# An antibody Fv against a HicB-like antitoxin, one variant at a time

The starting design is an antibody Fv whose two chains, VH and VL, sit on neighbouring patches of a bacterial protein containing a HicB-like antitoxin domain.

Target: MSKLLKYTVILEKGTSSYGAYVPDLPGCVAVGETKEEVLQLIQEAISFHLEDLQESGQPIPQPTSTSEIVTLSI

Starting design: VH: QVQLVQSGAEVKKPGASVKVSCKAFGYTFTDYMIHWVRQAPGQGLEWVGWIFIILGVTNYAQKFQGRVTMTRDTSISTAYMELSRLRSDDTAVYYCAREDVTLYKLDIWGQGTMVTVSS VL: DIQMTQSPSSVSASVGDRVTIACRASESISRRFNWYQQRPGKAPQLLIYAASNLESGVPSRFSGSGSGTDFTLTINSLQPEDFATYYCQQNLHEPLTFGGGTKLEIK

Co-folded model of the target and the binder:
């Protein structure tokens, strides 16, 4: 039985592709040509990173980062 | 073909800053992470930090936090590392190395930049 | 921080010899482990990634093995260009850490 964990992913469009990183898992990143591709790749990267940590007996960093949208009138 | 070319050697006095450049050739610069690794004369390798090129996100080894800044200019495919408040034990060759973000390997290294800090 | 301990710190050998270099991690790192070669006056070059995968262009006389805490690099039939310093590296936890190096010298 797997636990459900929710990590915040920061995604940004670059010049010709998309980048994603995970604030709670430093070094866990992905690059893709579309938003859909990079979201798939970062989910896979998170899974592999967590598997490596579990296999090593290391504690899994708990998700502590969140994101919010703030609307401003300018 | 695929290579990283670094700026030339620097001689600095204690308390100064140094900025080393690392220009990428032959590959899509924004697809990779750039690491900085230093090697004091006659010593081993020490990781300084990385920059995720597409987003400009950085992470530094704790001992350099507050003294190092890593940046990039994607228009000229160049990464930079600036180290401030230099002291004599910062004397080292500073390497940039690219990382394939899926394979966790530093597959291409720059030629190194010697930074000498002396009174 | 994960400490990477290489042994021996130096080894003397002849062309044609078989050499094995060991590296031990202070904590289990799975297979998040690389080997680099550094010739005098040159930048490091990647040899092996993920403990056992040979980087493209690296001669097949090089091989790597191990998982967890104990890793080895084996060089079969040493060539003159193999006399260099070899570094191991873990990349599971930041800061990324390297072994102290093993200098491979001519006899």
């Amino acid at each position: 039985m797997s636990k459900l964990l929710k990590y915040t992913v920061i995604l940004e469009k670059g010049t010709s592709s998309y980048g994603a990183y995970v604030p709670d898992l430093p070094g866990c990143v992905a690059v893709g040509e579309t938003k859909e591709e990079v979201l798939q790749l970062i989910q896979e990267a998170i899974s592999f990173h967590l598997e490596d940590l579990q296999e090593s007996g290391q504690p899994i960093p708990q998700p502590t980062s969140t994101s919010e949208i703030v609307t401003l009138s300018i | 073909q695929v290579q990283l070319v670094q700026s030339g050697a620097e001689v600095k006095k204690p308390g100064a800053s140094v900025k080393v450049s690392c220009k990428a050739f032959g590959y899509t610069f924004t697809d990779y992470m750039i690491h900085w690794v230093r090697q004091a004369p006659g010593q081993g390798l020490e990781w300084v930090g990385w920059i995720f090129i597409i987003l400009g996100v950085t992470n530094y080894a704790q001992k350099f936090q507050g003294r190092v800044t890593m940046t990039r200019d994607t228009s000229i495919s160049t990464a930079y590392m600036e180290l401030s408040r230099l002291r004599s034990d910062d004397t080292a060759v500073y390497y940039c190395a690219r990382e394939d973000v899926t394979l966790y390997k530093l597959d291409i290294w720059g030629q190194g930049t010697m930074v000498t800090v002396s009174s | 921080d994960i400490q990477m301990t290489q042994s021996p710190s130096s080894v003397s050998a002849s062309v044609g010899d078989r050499v094995t270099i060991a590296c031990r991690a202070s904590e289990s790192i799975s297979r998040r482990f690389n080997w680099y070669q550094q010739r005098p006056g040159k930048a490091p070059q990647l040899l092996i990634y993920a403990a056992s995968n040979l980087e493209s262009g690296v001669p097949s006389r090089f091989s790597g093995s191990g998982s967890g805490t104990d890793f080895t690099l084996t060089i079969n039939s040493l060539q003159p260009e193999d006399f260099a310093t070899y570094y191991c590296q873990q990349n599971l936890h930041e800061p990324l850490t390297f072994g102290g190096g093993t200098k491979l010298e001519i006899k």

Every structure and binding effect described here is a computed prediction, not a measurement. Numbering is sequential along each chain, and binder residues carry a VH or VL label.

VH lies across the target's strands, with VH F52, I54, L55 and V57 of CDR-H2 covering a patch around target G19, Y21, V29 and V31. VL meets a helix bearing target D52, L53, E55 and S56, along with Q58 just beyond it. Each variant is built on and compared with the reference, the best design so far.

## The rim: CDR-H1 and CDR-L1

Problem: VH D31 only grazes target S17 and V31. Predict the outcome of VH D31F on complex formation.

Solution: Complex formation is predicted to be strongly disfavoured, and no reliable binding pose emerges. The aspartate's faint contacts do not explain so large a drop, though a rigid aromatic ring may be hard to accommodate here.

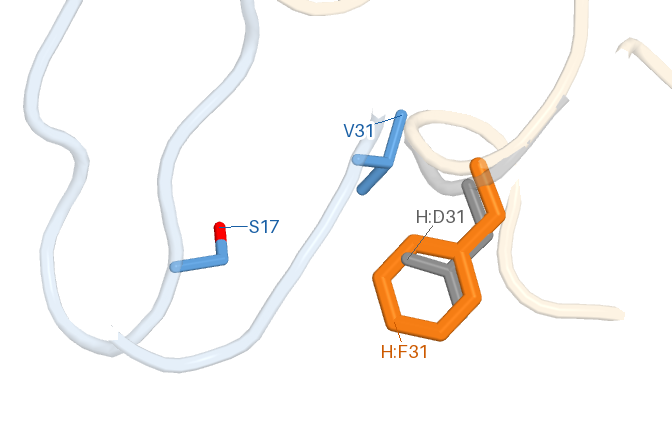
VH D31F beside target S17 and V31, with the old side chain in gray, the new one in orange and target residues in blue. Dashes in these pictures mark polar contacts in a single prediction; some don't hold up in repeat predictions, and the text doesn't count them.

Problem: VL E27 hydrogen bonds to target Q58. Does VL E27T disrupt association?

Solution: No, predicted association is essentially unaffected. Threonine also bonds to target Q58, suggesting that a negative charge is unnecessary. The reference stays as it is.

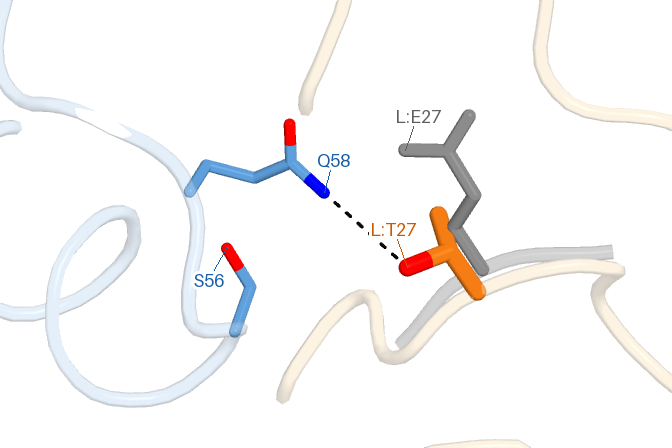
VL E27T with target S56 and Q58.

Problem: Rate VL E27H, which puts histidine in place of the same hydrogen-bonding glutamate.

Solution: Neutral, most likely, and it is not kept. Histidine only brushes target Q58, so that hydrogen bond appears to contribute little, as is common where water competes for both partners.

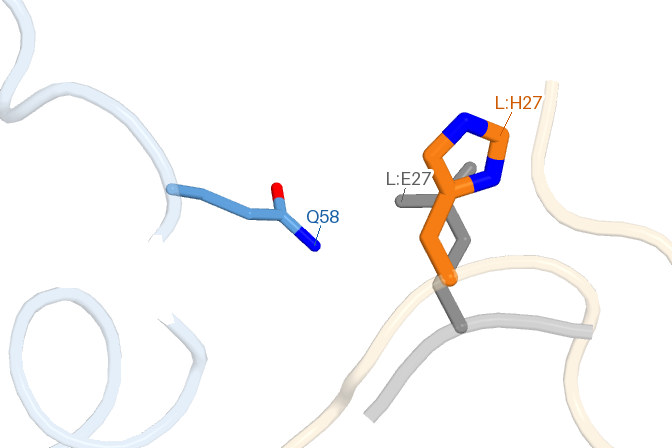
VL E27H with target Q58.

## CDR-H2 and the target's strands

Problem: VH F52 rests against target G19, V29 and V31, while VL E94 skims target P26 and G27. Predict the outcome of VH F52M + VL E94L.

Solution: Complex formation is predicted to be heavily disfavoured, with no dependable pose. Flexible methionine may be a poor stand-in for a flat ring, but the effects of the two substitutions cannot be separated.

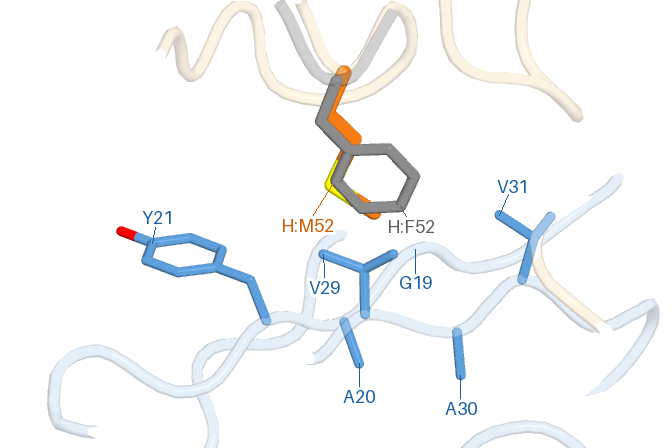
VH F52M among target G19, Y21, V29 and V31.

Problem: Does VH F52S alone, replacing the ring over target G19, V29 and V31, disrupt association?

Solution: Yes, association is predicted to be severely disrupted, and the binder's placement becomes uncertain. Small, polar serine probably cannot cover the target's valines as phenylalanine does.

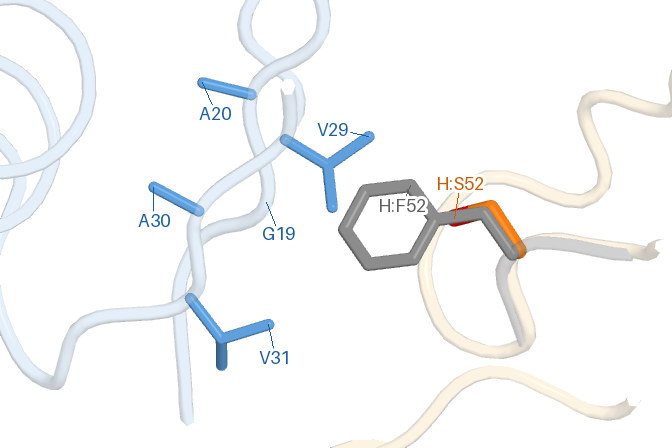
VH F52S laid onto the reference pose, near target G19, V29 and V31.

Problem: VH L55 lies against target E12, G19, A20 and Y21. Rate VH L55R as a modification to binding.

Solution: Very harmful, most likely, with no trustworthy pose. Although target E12 offers an opposite charge, the rest of the patch is largely nonpolar and probably suits compact leucine better than a long, charged side chain.

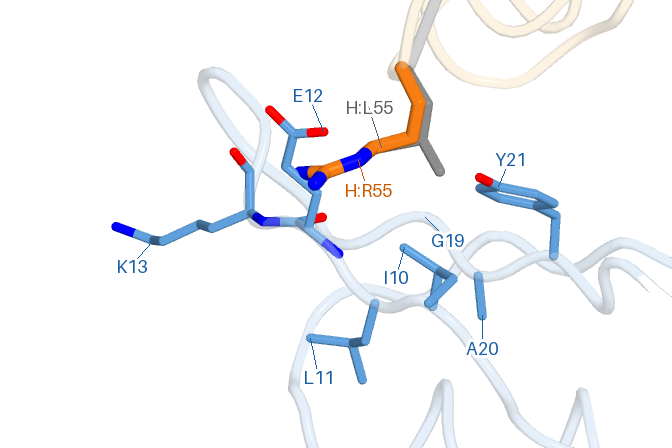
VH L55R laid onto the reference pose, near target E12, G19, A20 and Y21.

Problem: Together, VH F52 and L55 cover the strands from target E12 across to V31. Predict the outcome of VH F52Y + VH L55H.

Solution: Complex formation is predicted to be disfavoured, and the pose is uncertain. Both substitutions add polar groups that may be costly to bury, though neither can be blamed individually.

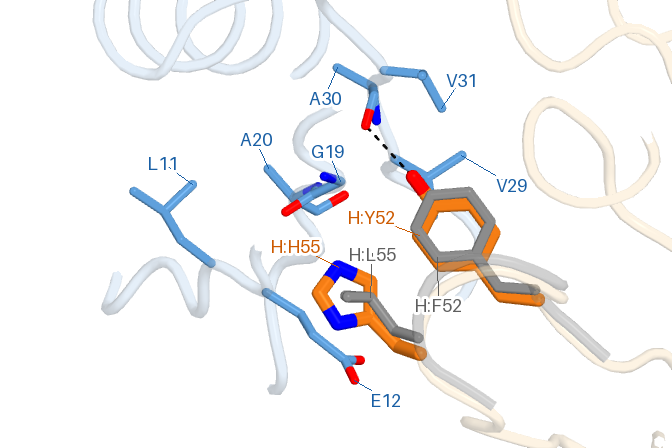
VH F52Y + VH L55H with target E12, G19, A20, V29 and V31.

Problem: Does VH F52I, which keeps a hydrophobic residue at the contact with target G19, V29 and V31, disrupt association?

Solution: Yes, modelled association is badly disrupted, leaving no reliable pose. Hydrophobicity alone seems insufficient, perhaps because isoleucine branches near the backbone and lacks the ring's reach. The starting design remains the reference.

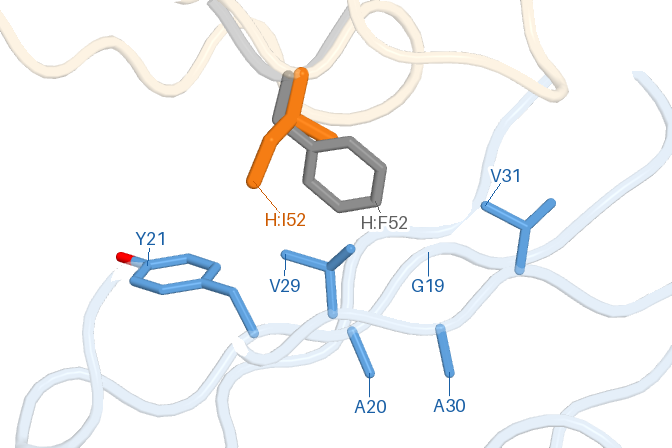
VH F52I among target G19, Y21, V29 and V31.

## VL along the target's helix

Problem: VL R32 lies against target D52 and forms a salt bridge with it. Rate VL R32K.

Solution: Harmful, most likely, and the complex cannot be placed with confidence. Lysine preserves the charge, so the loss probably reflects arginine's longer reach and its flat guanidinium group, which can donate hydrogen bonds over a wider span.

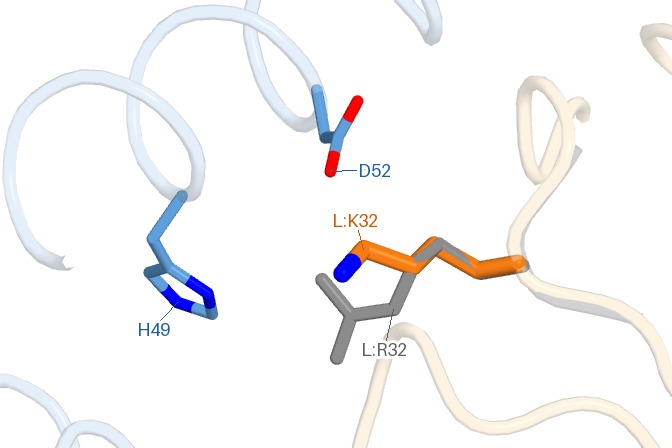
VL R32K with target H49 and D52.

Problem: VL H93 leans on target Q58. Predict the outcome of VL H93L on complex formation.

Solution: Complex formation is predicted to be strongly favoured, and this variant becomes the reference. Leucine keeps the contact with target Q58, while VL S30 gains a backbone hydrogen bond to target S56. A nonpolar side chain may let the VL loops settle more closely around the end of the helix.

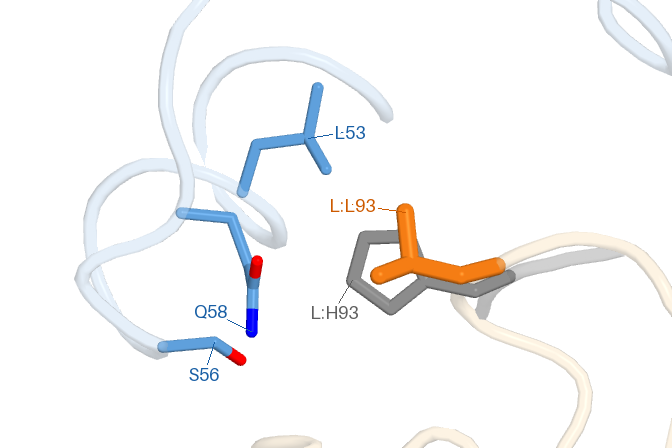
VL H93L with target L53, S56 and Q58.

## Both chains, from strands to loops

Problem: VH F52 covers target G19, V29 and V31, and VL L93 meets target Q58. Does VH F52G + VL L93N disrupt association?

Solution: Yes, severe disruption is predicted, with no dependable pose. Glycine removes the ring and asparagine makes the VL site polar again. Either could cost nonpolar packing, and this variant does not reveal their shares.

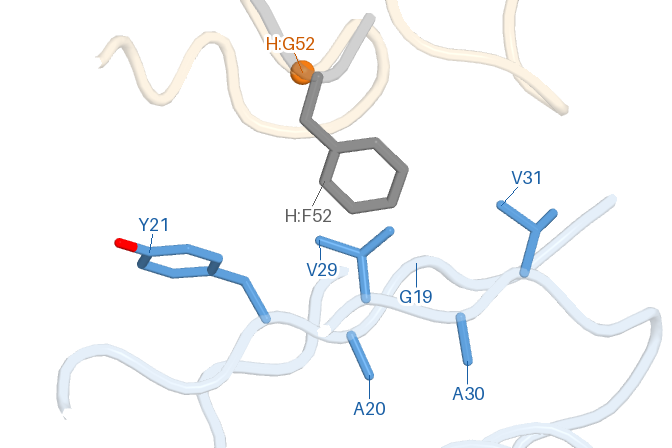
VH F52G laid onto the reference pose, near target G19, V29 and V31.

Problem: VH V101 touches target V29, while VL E94 hardly reaches target P26 and G27. Rate VH V101I + VL E94Y.

Solution: Beneficial, most likely, and both substitutions join the reference. VH I101 reaches target A30 as well as V29, and VL Y94 lies against target P26 and G27. Isoleucine's extra carbon and tyrosine's ring plausibly bury more surface, but neither can claim the gain alone.

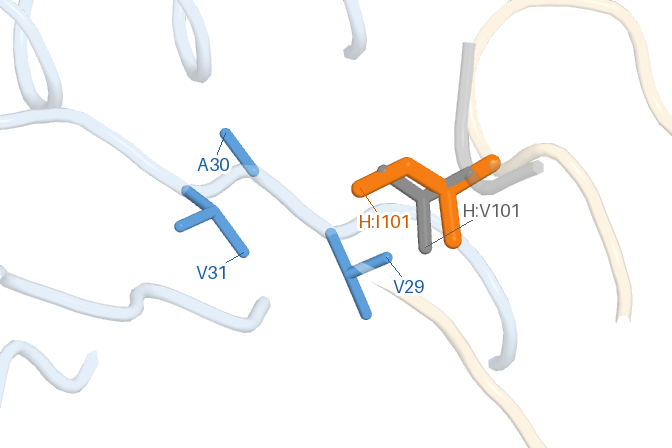
VH V101I with target V29, A30 and V31.

Problem: With VL Y94 now resting on target P26 and G27, predict the outcome of VL Y94R.

Solution: Complex formation is predicted to be disfavoured, so tyrosine stays. Arginine holds target P26 but loses G27, and a new contact between VH W50 and target P26 does not compensate. This uncharged proline and glycine loop probably suits an aromatic face better than a charged group.

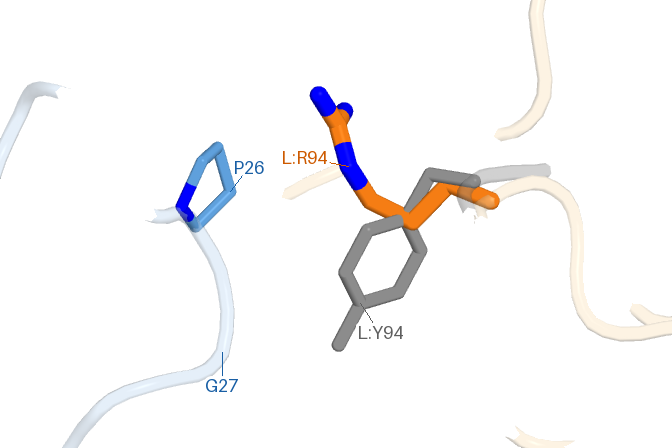
VL Y94R with target P26 and G27.

## Around the footprint: CDR-H1, the helix and the strands

Problem: In the current reference, VH D31 just brushes target V31. Does VH D31R disrupt association?

Solution: No, computed association is about the same, and the reference is unchanged. Arginine settles against target V31 and VH W50 picks up target P26, while VL Y94 loses target G27. Since charge reversal is tolerated, phenylalanine's earlier penalty may reflect its shape or hydrophobicity, although the reference has changed since then.

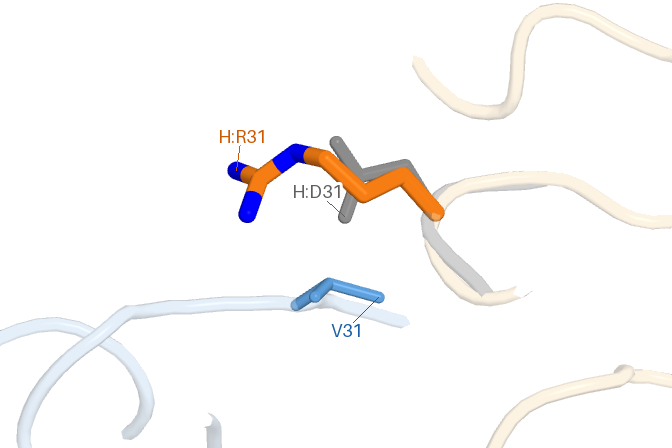
VH D31R with target V31.

Problem: VL S28 touches target S56 and makes a backbone hydrogen bond to target Q58, while VL L92 sits on target D52 and L53. Rate VL S28N + VL L92H.

Solution: Very harmful, most likely. VL H92 keeps leucine's contacts and adds a hydrogen bond to target S56, but VL N28 loses the bond to target Q58. VL R32 also loses a hydrogen bond that it makes to target H49 in the reference.

Across the interface, VH I54 leaves target S17 and V31, while VH F52 gains target Y21 and VH I101 gains target V31. The pair may shift the whole Fv into a poorer fit despite the added contacts, and neither substitution can be singled out.

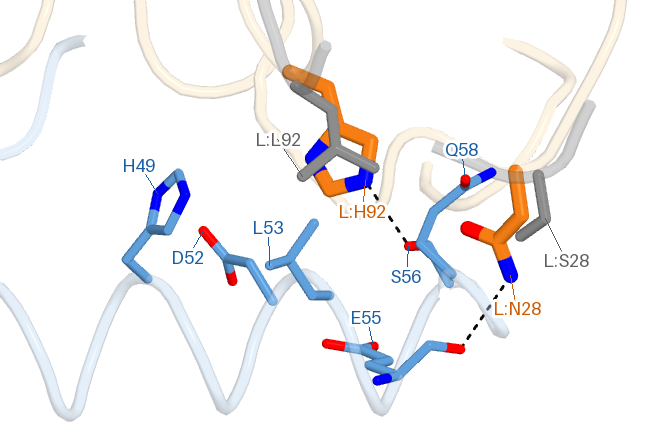
VL S28N + VL L92H with target H49, D52, L53, S56 and Q58.

Problem: VH F52 now covers target V29 and V31. Predict the outcome of VH F52L.

Solution: Complex formation is predicted to be disfavoured. Leucine retains only target V29, and nearby VH I54 slips from target Y18, G19 and V31 towards G14. VL S28 gains a hydrogen bond to the backbone of target S56, without making up the loss. The ring probably both spans the valines and positions the rest of CDR-H2.

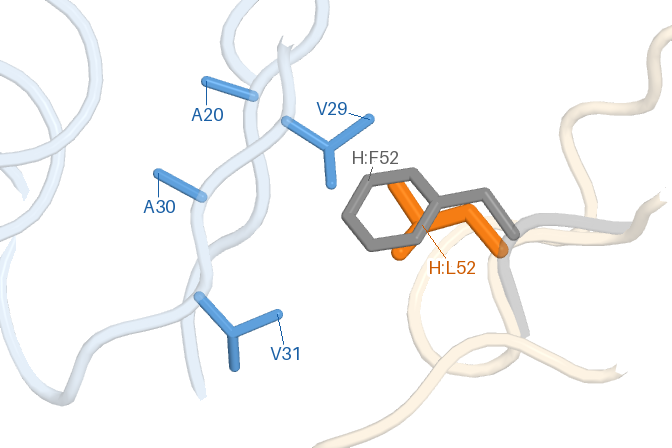
VH F52L with target A20, V29, A30 and V31.

Problem: VH T30 makes only glancing contact with target V31. Does VH T30V disrupt association?

Solution: No, association is expected to be largely unaffected, and the substitution is not carried forward. Valine merely skims target S17 and V31, probably too lightly for a swap between similar shapes to matter.

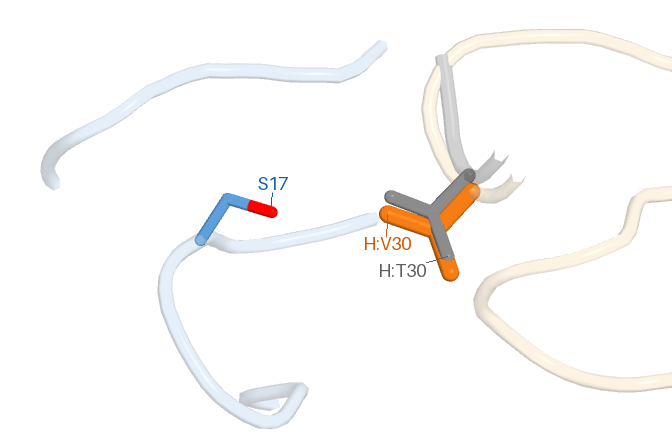
VH T30V with target S17.

## CDR-H3

Problem: VH T102 has no persistent contact with the target. Rate VH T102R.

Solution: Beneficial, most likely, and it becomes the reference. Arginine makes no persistent contact either, so contacts do not explain the gain. Longer-range attraction to this acidic target, or a change in loop shape, is possible but speculative.

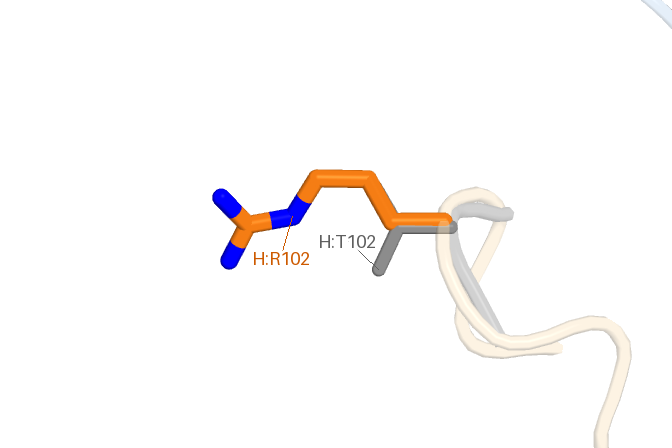
VH T102R, with no target residue close enough to be drawn.

## The whole interface

The best design carries VH V101I + VH T102R + VL H93L + VL E94Y. It is predicted to bind far better than the start, and its interface is modelled with confidence.

Final design: VH: QVQLVQSGAEVKKPGASVKVSCKAFGYTFTDYMIHWVRQAPGQGLEWVGWIFIILGVTNYAQKFQGRVTMTRDTSISTAYMELSRLRSDDTAVYYCAREDIRLYKLDIWGQGTMVTVSS VL: DIQMTQSPSSVSASVGDRVTIACRASESISRRFNWYQQRPGKAPQLLIYAASNLESGVPSRFSGSGSGTDFTLTINSLQPEDFATYYCQQNLLYPLTFGGGTKLEIK

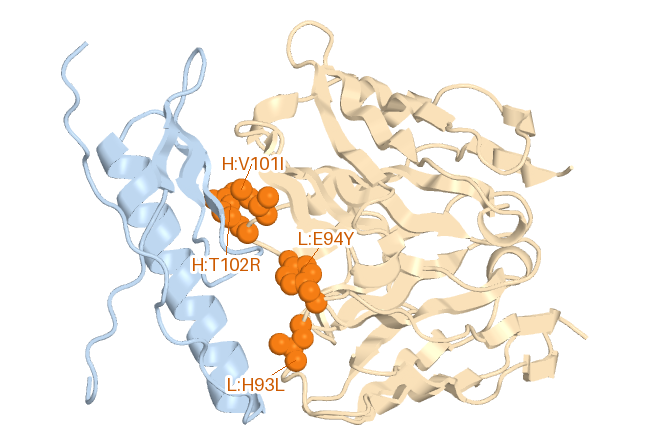
The final complex, with the target in pale blue, the binder in pale orange and side chains that differ from the start as orange spheres.

On the target's strands, the predictions favour well-shaped nonpolar side chains. VH F52 spans target V29 and V31, with VH I54 and L55 covering the neighbouring strand. Every variant that replaces VH F52 or L55 fares worse, even when another hydrophobic residue stands in for the ring.

Along the helix, they favour VL R32 against target H49 and D52, and VL L93 beside target Q58. VL S28 and L92 are best retained, though they are only tested together. Between the two patches, VH I101 and aromatic VL Y94 are favoured as a pair, over target V29, A30 and P26. VH R102 adds a predicted benefit without a clear partner, while VL 27 and VH 30 tolerate the substitutions tried.

The changes to avoid are smaller side chains at VH 52, arginine at VH 55 or VL 94, lysine at VL 32 and phenylalanine at VH 31. Overall, the predictions favour a binder that covers the strands with a phenylalanine and its aliphatic neighbours, and holds the helix with leucines and an arginine salt bridge.